# Fitting an antibody Fv to NirD

The target is NirD, the small subunit of nitrite reductase from Aliikangiella coralliicola. Its binding site is made mostly of loops that mix charged and hydrophobic side chains.

Target sequence: MPSENLWTDICDIQDIPPNTGVCAQLNNQQIAIFYLHPEKKLKSIDNFDPIAKASVLSRGIVAEIDGKRVVASPLYKQHFCLDSGRCLQDDEIQVATYQVRMKDNKVQALVIEEEQ

Starting Fv: VH: QVQLVQSGAEVKKTGSSVKVSCKASGYTFNNYIIHWVRQAPGQALEWMGHFDIYEDTTKYNDKFKGRVTLTVDRSMSTAYMELSSLRSEDTAMYYCKTGFGLSAYWGQGTMVTVSS VL: DIVMTQSPDSLAVSLGERATINCKSSQSIKLPDLDKYSLTWYQQKPGQPPKLLIYWASYRESGVPDRFSGSGSGTDFTLTISSLQAEDVAVYYCQNYRNGVLTFGQGTKVEIK

A model of the two together, with the target as the first chain:
């Protein structure tokens, strides 16, 4: 059977200040969603920082390093690429990314159901 | 949770080829690096190569020089390892592996037996 | 290329006794921007894929019993099982990761004496 995909409303876009993140619950996953400026793009990763062992990445500082948009973890200052989820300091370390979009002033996240 | 499910056991003759599949579930497949590692009976783990799905690049262990071809099917979230010109020494358990956070995710393994 | 060398190749240890496994890298595996080492320990039982025990040389994975500990720095690393249990009979591997390449030690088989 093919997977079913559902776009879930998260918040209004004005609820996310430019270059900041918000935490949201997506099924059983806590995600972080960032609103990047000036490009006006939404990016999303896990909120869980596997180095810190805490769900804190939505509170991290958005930056740009070597042409990559990143979030710096608030606890250990490690940088996670918002496109790939990879830690810049150790590319063995990676967090999940999620598809997000803006539609009708809503921030939406894509729920991907697994086959079976 | 990331799960890697591999194709079933194979029995092959020397000189033929084998193609092992590794279907991934969970988060975004396009951001994974899929490593292939084999283990001959009673022997050590041996890295064969990887497919970096995000960068769309491959890297191979030179020991296998041209006999290994790694591919992916993004629509099926599946990685493939093809080993050609099989020899009896290629009898081994073949694993796919990816990392996520500081965790390691391994497929269940695919036994490939090569006989004359 | 980095070579990972384990010793001993096998060891037999009485239940409740200490088991010590060494792993040596051919060059430093320190992560430049982290005060950590790219050294992973796996446990592998027959017919199973490897199970992660220790990452960054000394950090225990969630759910791994406290009797497992890792130590070392530079090029010399040690996995210690403080009080060997029957379920600890397995082959243990160290692994380095660098620039997309996995490098494994040859393994150490641990048995009950």
């Amino acid at each position: 059977m093919p997977s079913e995909n559902l776009w879930t409303d998260i918040c209004d876009i004005q609820d996310i200040p430019p270059n900041t993140g918000v935490c949201a619950q997506l099924n059983n996953q806590q995600i972080a969603i960032f609103y990047l400026h000036p490009e006006k793009k939404l990016k999303s990763i896990d909120n869980f920082d596997p180095i810190a062992k805490a769900s804190v990445l939505s509170r991290g500082i958005v930056a740009e390093i070597d042409g990559k948009r990143v979030v710096a973890s608030p606890l250990y200052k490690q940088h996670f690429c918002l496109d790939s989820g990879r830690c810049l300091q150790d590319d063995e370390i990676q967090v999940a990314t999620y598809q997000v979009r803006m539609k009708d002033n809503k921030v939406q996240a894509l729920v991907i159901e697994e086959e079976q | 949770q990331v799960q890697l499910v591999q194709s079933g056991a194979e029995v092959k003759k020397t000189g033929s080829s084998v193609k092992v599949s590794c279907k991934a579930s969970g988060y975004t497949f396009n951001n994974y690096i899929i490593h292939w590692v084999r283990q001959a009976p009673g022997q050590a783990l041996e890295w064969m190569g990887h497919f970096d799905i995000y960068e769309d690049t491959t890297k191979y262990n030179d020991k296998f020089k041209g006999r290994v071809t790694l591919t992916v099917d993004r629509s099926m979230s599946t990685a493939y390892m093809e080993l050609s010109s099989l020899r009896s020494e290629d009898t081994a358990m073949y694993y796919c592996k990816t990392g996520f956070g500081l965790s390691a995710y391994w497929g269940q393994g695919t036994m490939v037996t090569v006989s004359s | 290329d980095i070579v990972m060398t384990q010793s001993p190749d096998s060891l037999a240890v009485s239940l409740g006794e200490r088991a010590t496994i060494n792993c040596k890298s051919s060059q430093s595996i320190k992560l430049p921007d982290l005060d950590k080492y790219s050294l992973t320990w796996y446990q592998q039982k027959p017919g199973q894929p490897p199970k992660l025990l220790i990452y960054w040389a000394s950090y225990r994975e969630s759910g791994v019993p406290d009797r497992f500990s890792g130590s070392g720095s530079g090029t010399d690393f040690t996995l210690t099982i403080s009080s060997l249990q029957a379920e600890d009979v397995a082959v243990y591997y160290c692994q380095n990761y660098r620039n997309g390449v996995l490098t494994f030690g040859q393994g150490t088989k641990v048995e009950i004496k």

All structures and binding effects here are computational predictions, with no experimental measurements behind them. Numbering runs sequentially along each chain. Binder residues are marked VH or VL, and the rest belong to NirD. Each variant is compared with the parent, the best design so far.

## CDR-H3 and the surrounding loops

Q: What does VH Y54T/F100S do?

A: Predicted binding is about unchanged. VH Tyr54 lies against Asp83 and Ser84, and VH Phe100 against Ala96. In a shifted pose, VH Thr54 instead hydrogen-bonds to Arg86 and Gln94, and VH Ser100 to Glu92, while VH Asn31 loses its bonds to Arg86 and Thr97. Gains and losses may cancel. The parent stays.

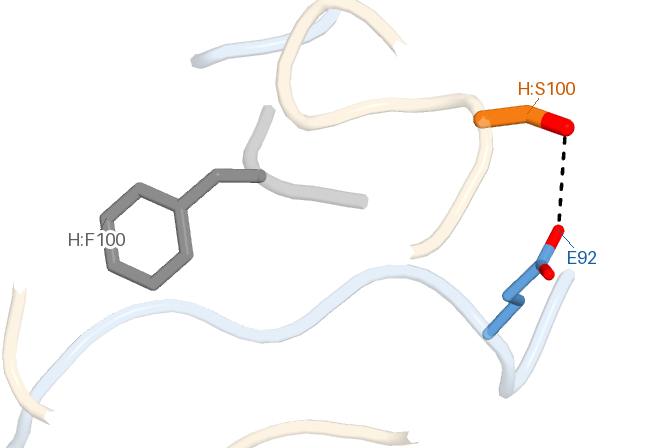
VH F100S near Glu92, with the old binder laid onto the new pose, the old side chain gray, the new one orange and target residues blue. In every panel, a dashed line is a polar contact in that particular model; some don't hold up in repeat predictions, and the text doesn't count them.

Q: What if two rings are removed, in VH F100G and VL Y97G?

A: The variant ranks about level and is not kept. VH position 100 gives up its packing on Ala96, and VL position 97 its hydrogen bond to Asp91 and close contact with Asp91 and Glu92. The contacts do not explain why this costs so little.

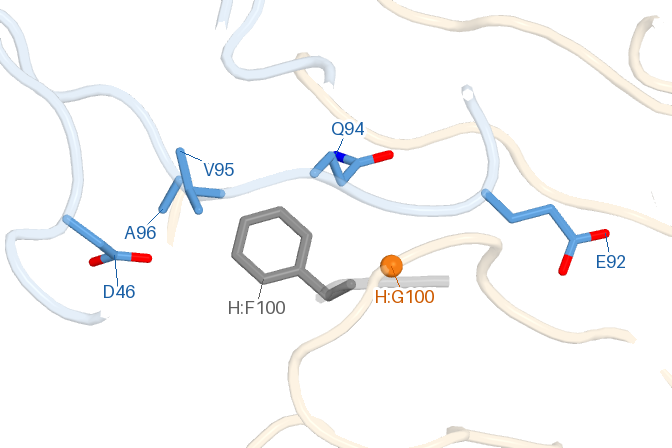
VH F100G with Asp46, Glu92, Gln94, Val95 and Ala96.

Q: How does VH F100T fare with VL T40V/Y55T/E61R?

A: It ranks worse and is dropped. The pose moves and VH Thr100 hydrogen-bonds to Glu92, but none of the three new VL side chains holds a steady contact. VL Tyr55's packing on Lys53 is gone, and VL Tyr97 switches from Asp91 to Asp90. No single replacement can be blamed.

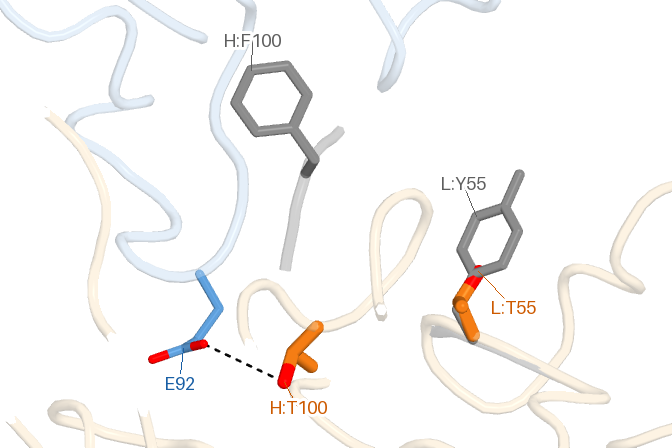
VH F100T and VL Y55T with Glu92, the old binder laid onto the new pose.

## CDR-H1 and its neighbours

Q: What follows from VH G26I?

A: The calculation is indifferent, so the parent stands. VH Gly26 only grazes Glu114, and the larger isoleucine finds no lasting partner.

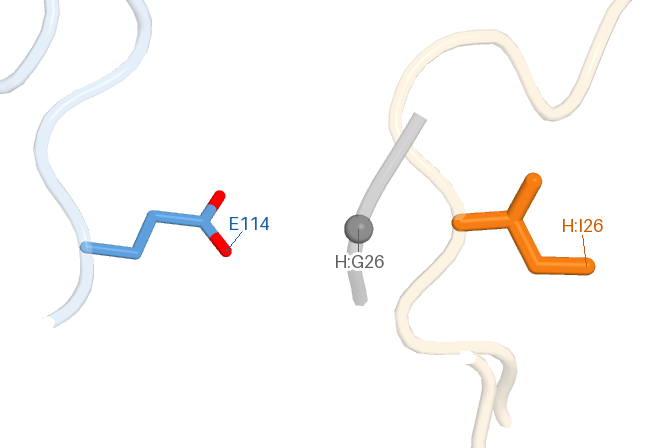
VH G26I with Glu114.

Q: What about VH Y32F/G99S?

A: The pair is favored by the calculation and becomes the parent. VH Gly99 only brushes Gln94, whereas serine sits against Glu92 and donates a hydrogen bond to it. VH position 32 touches Arg86 lightly with either ring. The serine offers the more visible explanation, but the two are not tested separately.

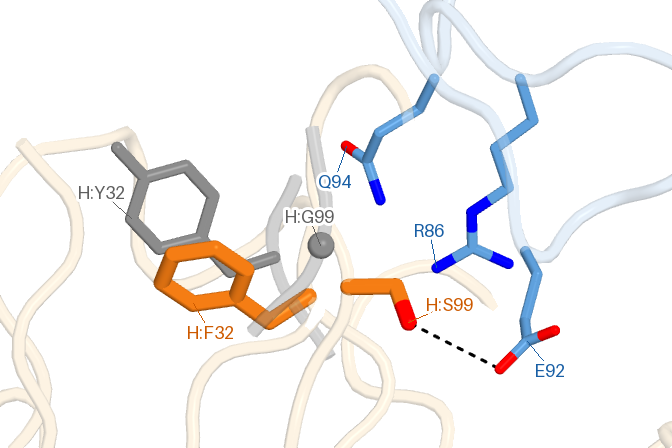
VH G99S and Y32F with Arg86, Glu92 and Gln94.

Q: What is the effect of VH N31L/D52K?

A: It is expected to hurt and is discarded. VH Leu31 keeps the backbone bond to Arg86 and gains contacts with Ser84 and Gln94, but loses asparagine's bond to Thr97. VH Lys52 trades aspartate's salt bridge with Arg86 for one with Asp91. That trade may be poor because it brings a positive charge near the arginine.

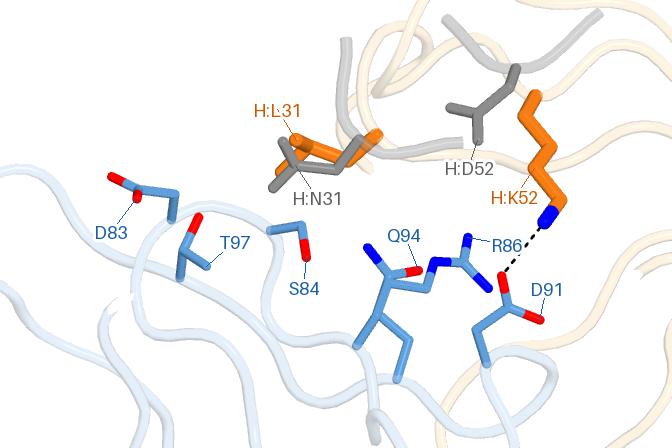
VH N31L/D52K with Asp83, Ser84, Arg86, Asp91, Gln94 and Thr97.

Q: Does VH Y27N/N31Y change the ranking?

A: Hardly, and the parent is retained. VH Tyr27 rests on Ala96 and bonds to the backbone of Val95 and Thr97, while asparagine merely skims Ile112 and Glu114. VH Tyr31 keeps the bonds to Arg86 and Thr97 and adds contacts with Ser84 and Gln94, perhaps compensating. VH Ser99 loses its bond to Glu92.

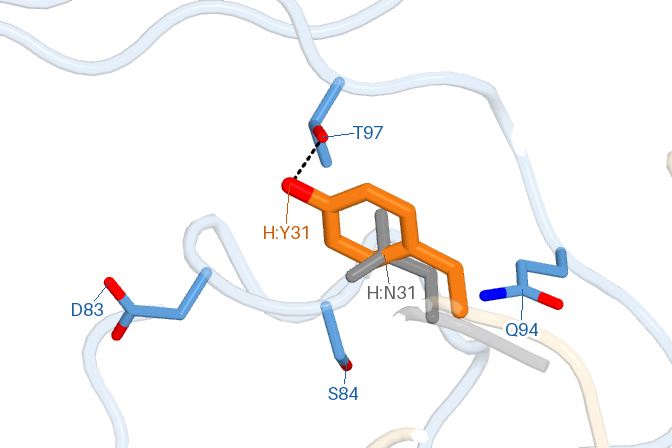
VH N31Y with Asp83, Ser84, Gln94 and Thr97.

## The VL framework and the face around Arg86

Q: What does the framework replacement VL Y55R do?

A: Predicted binding is stronger, and this is the new parent. The tyrosine makes only glancing contact with Lys53, while arginine forms a salt bridge with Glu92. The replacement stands alone, so it earns the credit, probably because its long, positive side chain complements this acidic stretch.

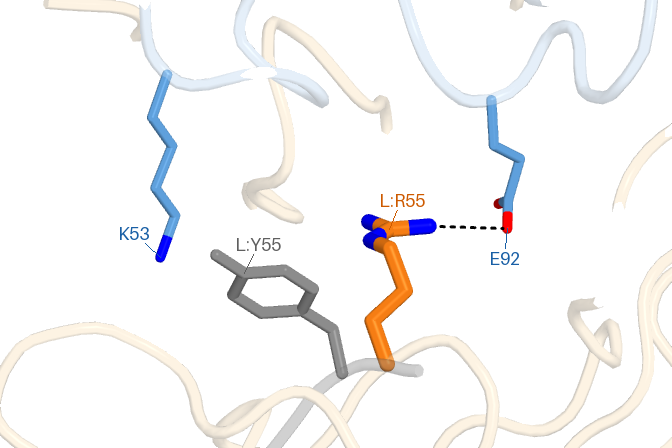
VL Y55R with Lys53 and Glu92.

Q: How does VH I33M compare?

A: It ranks much the same and is left behind. VH Ile33 packs against Arg86, which the more flexible methionine hardly reaches. That packing appears to contribute little.

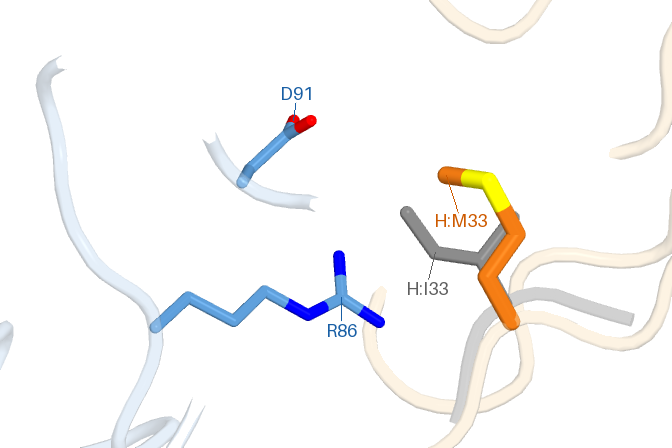
VH I33M with Arg86 and Asp91.

Q: What happens with VH F32Y/D52W?

A: The variant ranks far worse and is set aside. VH Trp52 lies against Arg86 and Asp91, but a neutral ring cannot replace the aspartate's salt bridge. VH position 32 remains marginal, and new hydrogen bonds from VH Tyr27 and VH Asn31 do not make up the deficit. Lost charge pairing, perhaps with crowding, is the likely cause.

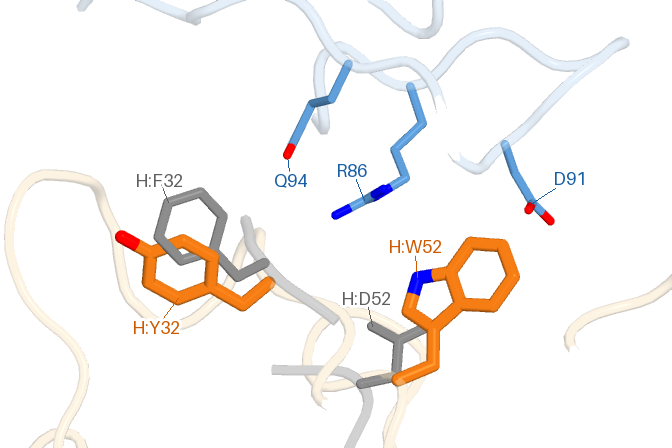
VH D52W and F32Y with Arg86, Asp91 and Gln94.

Q: And VH I33V?

A: Predicted binding scarcely moves, so the parent stays. The shorter valine loosens the contact with Arg86. VH Tyr27 and VH Asn31 gain bonds to Thr97 and Gln94, while VH Ser99 loses its bond to Glu92. As with methionine, the position looks tolerant.

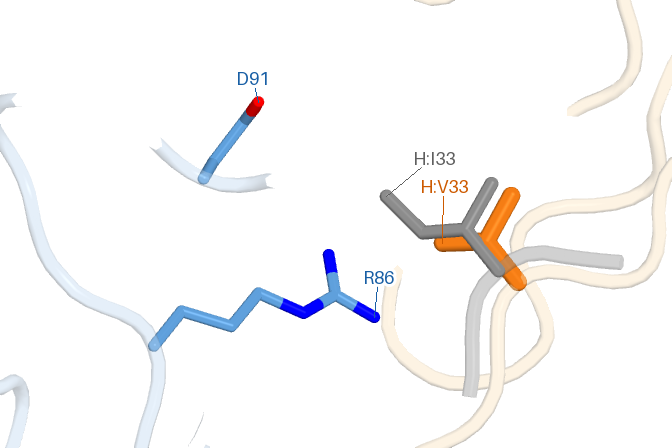
VH I33V with Arg86 and Asp91.

## The acidic loop and its flanks

Q: What if VH S99G and VL R55Y restore two starting residues?

A: The calculation disfavors this, and serine and arginine stay. Both of their links to Glu92, the hydrogen bond and the salt bridge, disappear. VL Tyr55 settles against Ile51 and Lys53, VL Glu61 pairs with Lys53, and VL Gln95 bonds to Glu92, but these substitutes seem to be worth less.

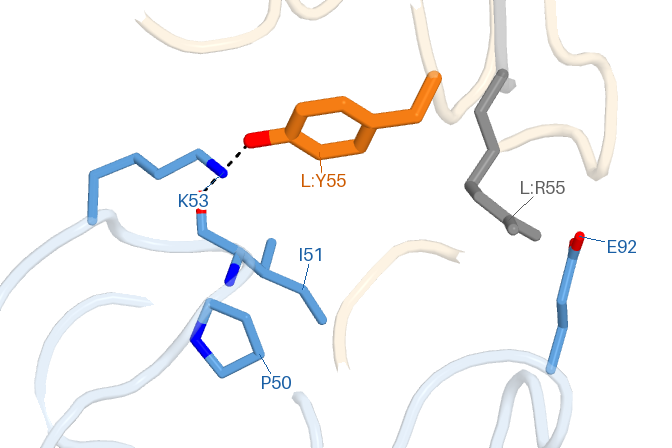
VL R55Y with Pro50, Ile51, Lys53 and Glu92.

Q: How does VH D52S with VL L31S rank?

A: Worse than the parent, which is kept. VH Ser52 has no stable contact in place of the salt bridge to Arg86, and VL Ser31 gives up leucine's packing on Asp90. Hydrogen bonds from VL Trp56 to Asp90 and VH Ser99 to Glu92 also go, despite gains in CDR-H1. Either replacement could be responsible.

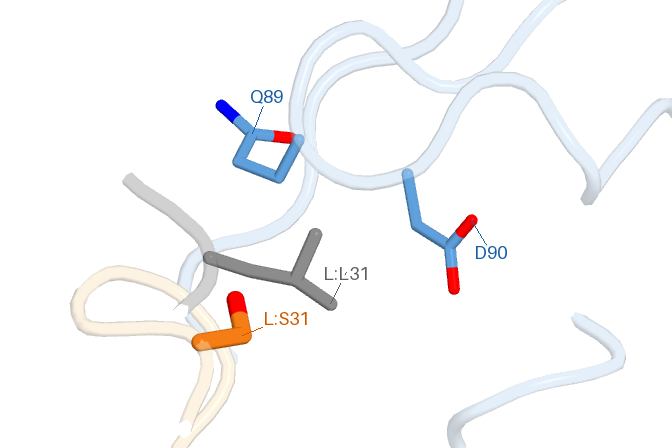
VL L31S with Gln89 and Asp90.

Q: What do two added hydroxyls do, in VH F32Y/F100Y?

A: Predicted binding is weaker, and both phenylalanines remain. VH Tyr100 keeps the packing on Gln94, Val95 and Ala96 and adds a hydrogen bond to Asp46, while VH position 32 still only brushes Arg86 and Gln94. The contacts do not account for the decline, though burying a hydroxyl can cost more than a new bond returns.

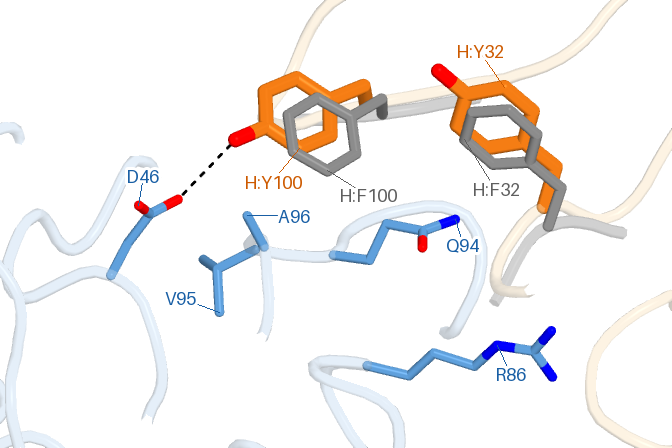
VH F100Y and F32Y with Asp46, Arg86, Gln94, Val95 and Ala96.

Q: What comes of VH Y27R/T28N/Y54F with VL Y97S?

A: The combination is expected to help and is carried forward. VH Arg27 lies against Tyr98, whereas the tyrosine lay against Ala96. VH Asn28, like threonine, touches only lightly, and VH Phe54 preserves the packing on Asp83 and Ser84. VL Ser97 gives up Asp91 but stays against Glu92. Elsewhere, VH Ile33 reaches Asp91 and the VH Asn31 backbone bonds to Gln94. The gain cannot be assigned to any one replacement.

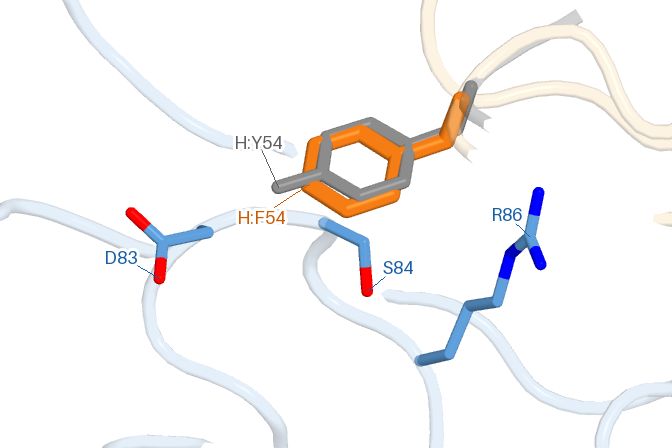
VH Y54F with Asp83, Ser84 and Arg86.

## The whole interface

The best design carries VH Y27R/T28N/Y32F/Y54F/G99S and VL Y55R/Y97S. It ranks far better than the start, and its interface is predicted with confidence.

Final Fv: VH: QVQLVQSGAEVKKTGSSVKVSCKASGRNFNNFIIHWVRQAPGQALEWMGHFDIFEDTTKYNDKFKGRVTLTVDRSMSTAYMELSSLRSEDTAMYYCKTSFGLSAYWGQGTMVTVSS VL: DIVMTQSPDSLAVSLGERATINCKSSQSIKLPDLDKYSLTWYQQKPGQPPKLLIRWASYRESGVPDRFSGSGSGTDFTLTISSLQAEDVAVYYCQNSRNGVLTFGQGTKVEIK

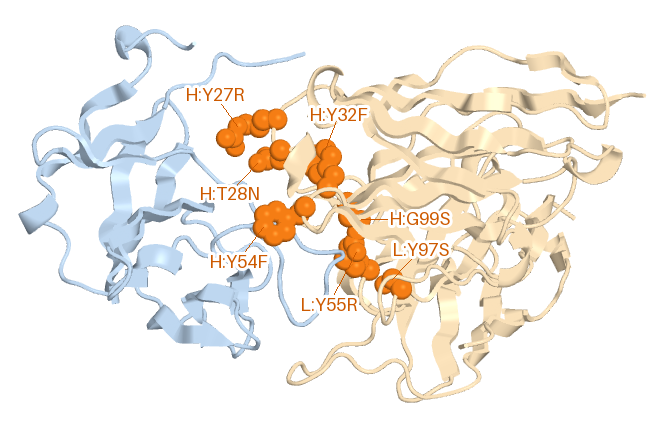
The final complex, with NirD pale blue, the Fv pale orange and side chains that differ from the start as orange spheres.

The predictions favor complementary charges facing Arg86 and Glu92. Arg86 pairs with VH Asp52, and variants with lysine, tryptophan or serine there all rank lower, though each carries a second replacement. Near Glu92, the favored residues are a small hydrogen-bond donor at VH 99 and arginine at VL 55. In the final model, VH Lys97 supplies the salt bridge to Glu92 while VL Arg55 lies on Ile93, so the arginine's benefit may not rest on one fixed pairing.

Around these charges, the backbones of VH Asn31 and VH Gly101 bond to Gln94, VH Leu102 and VL Trp56 cover Ile93, and phenylalanines at VH 54 and VH 100 lie on Asp83–Ser84 and Gln94–Ala96. VH positions 26 and 33 tolerate the replacements tried. The calculations argue against giving up the acid at VH 52, removing both VH Ser99 and VL Arg55, or placing tyrosine at both VH 32 and VH 100.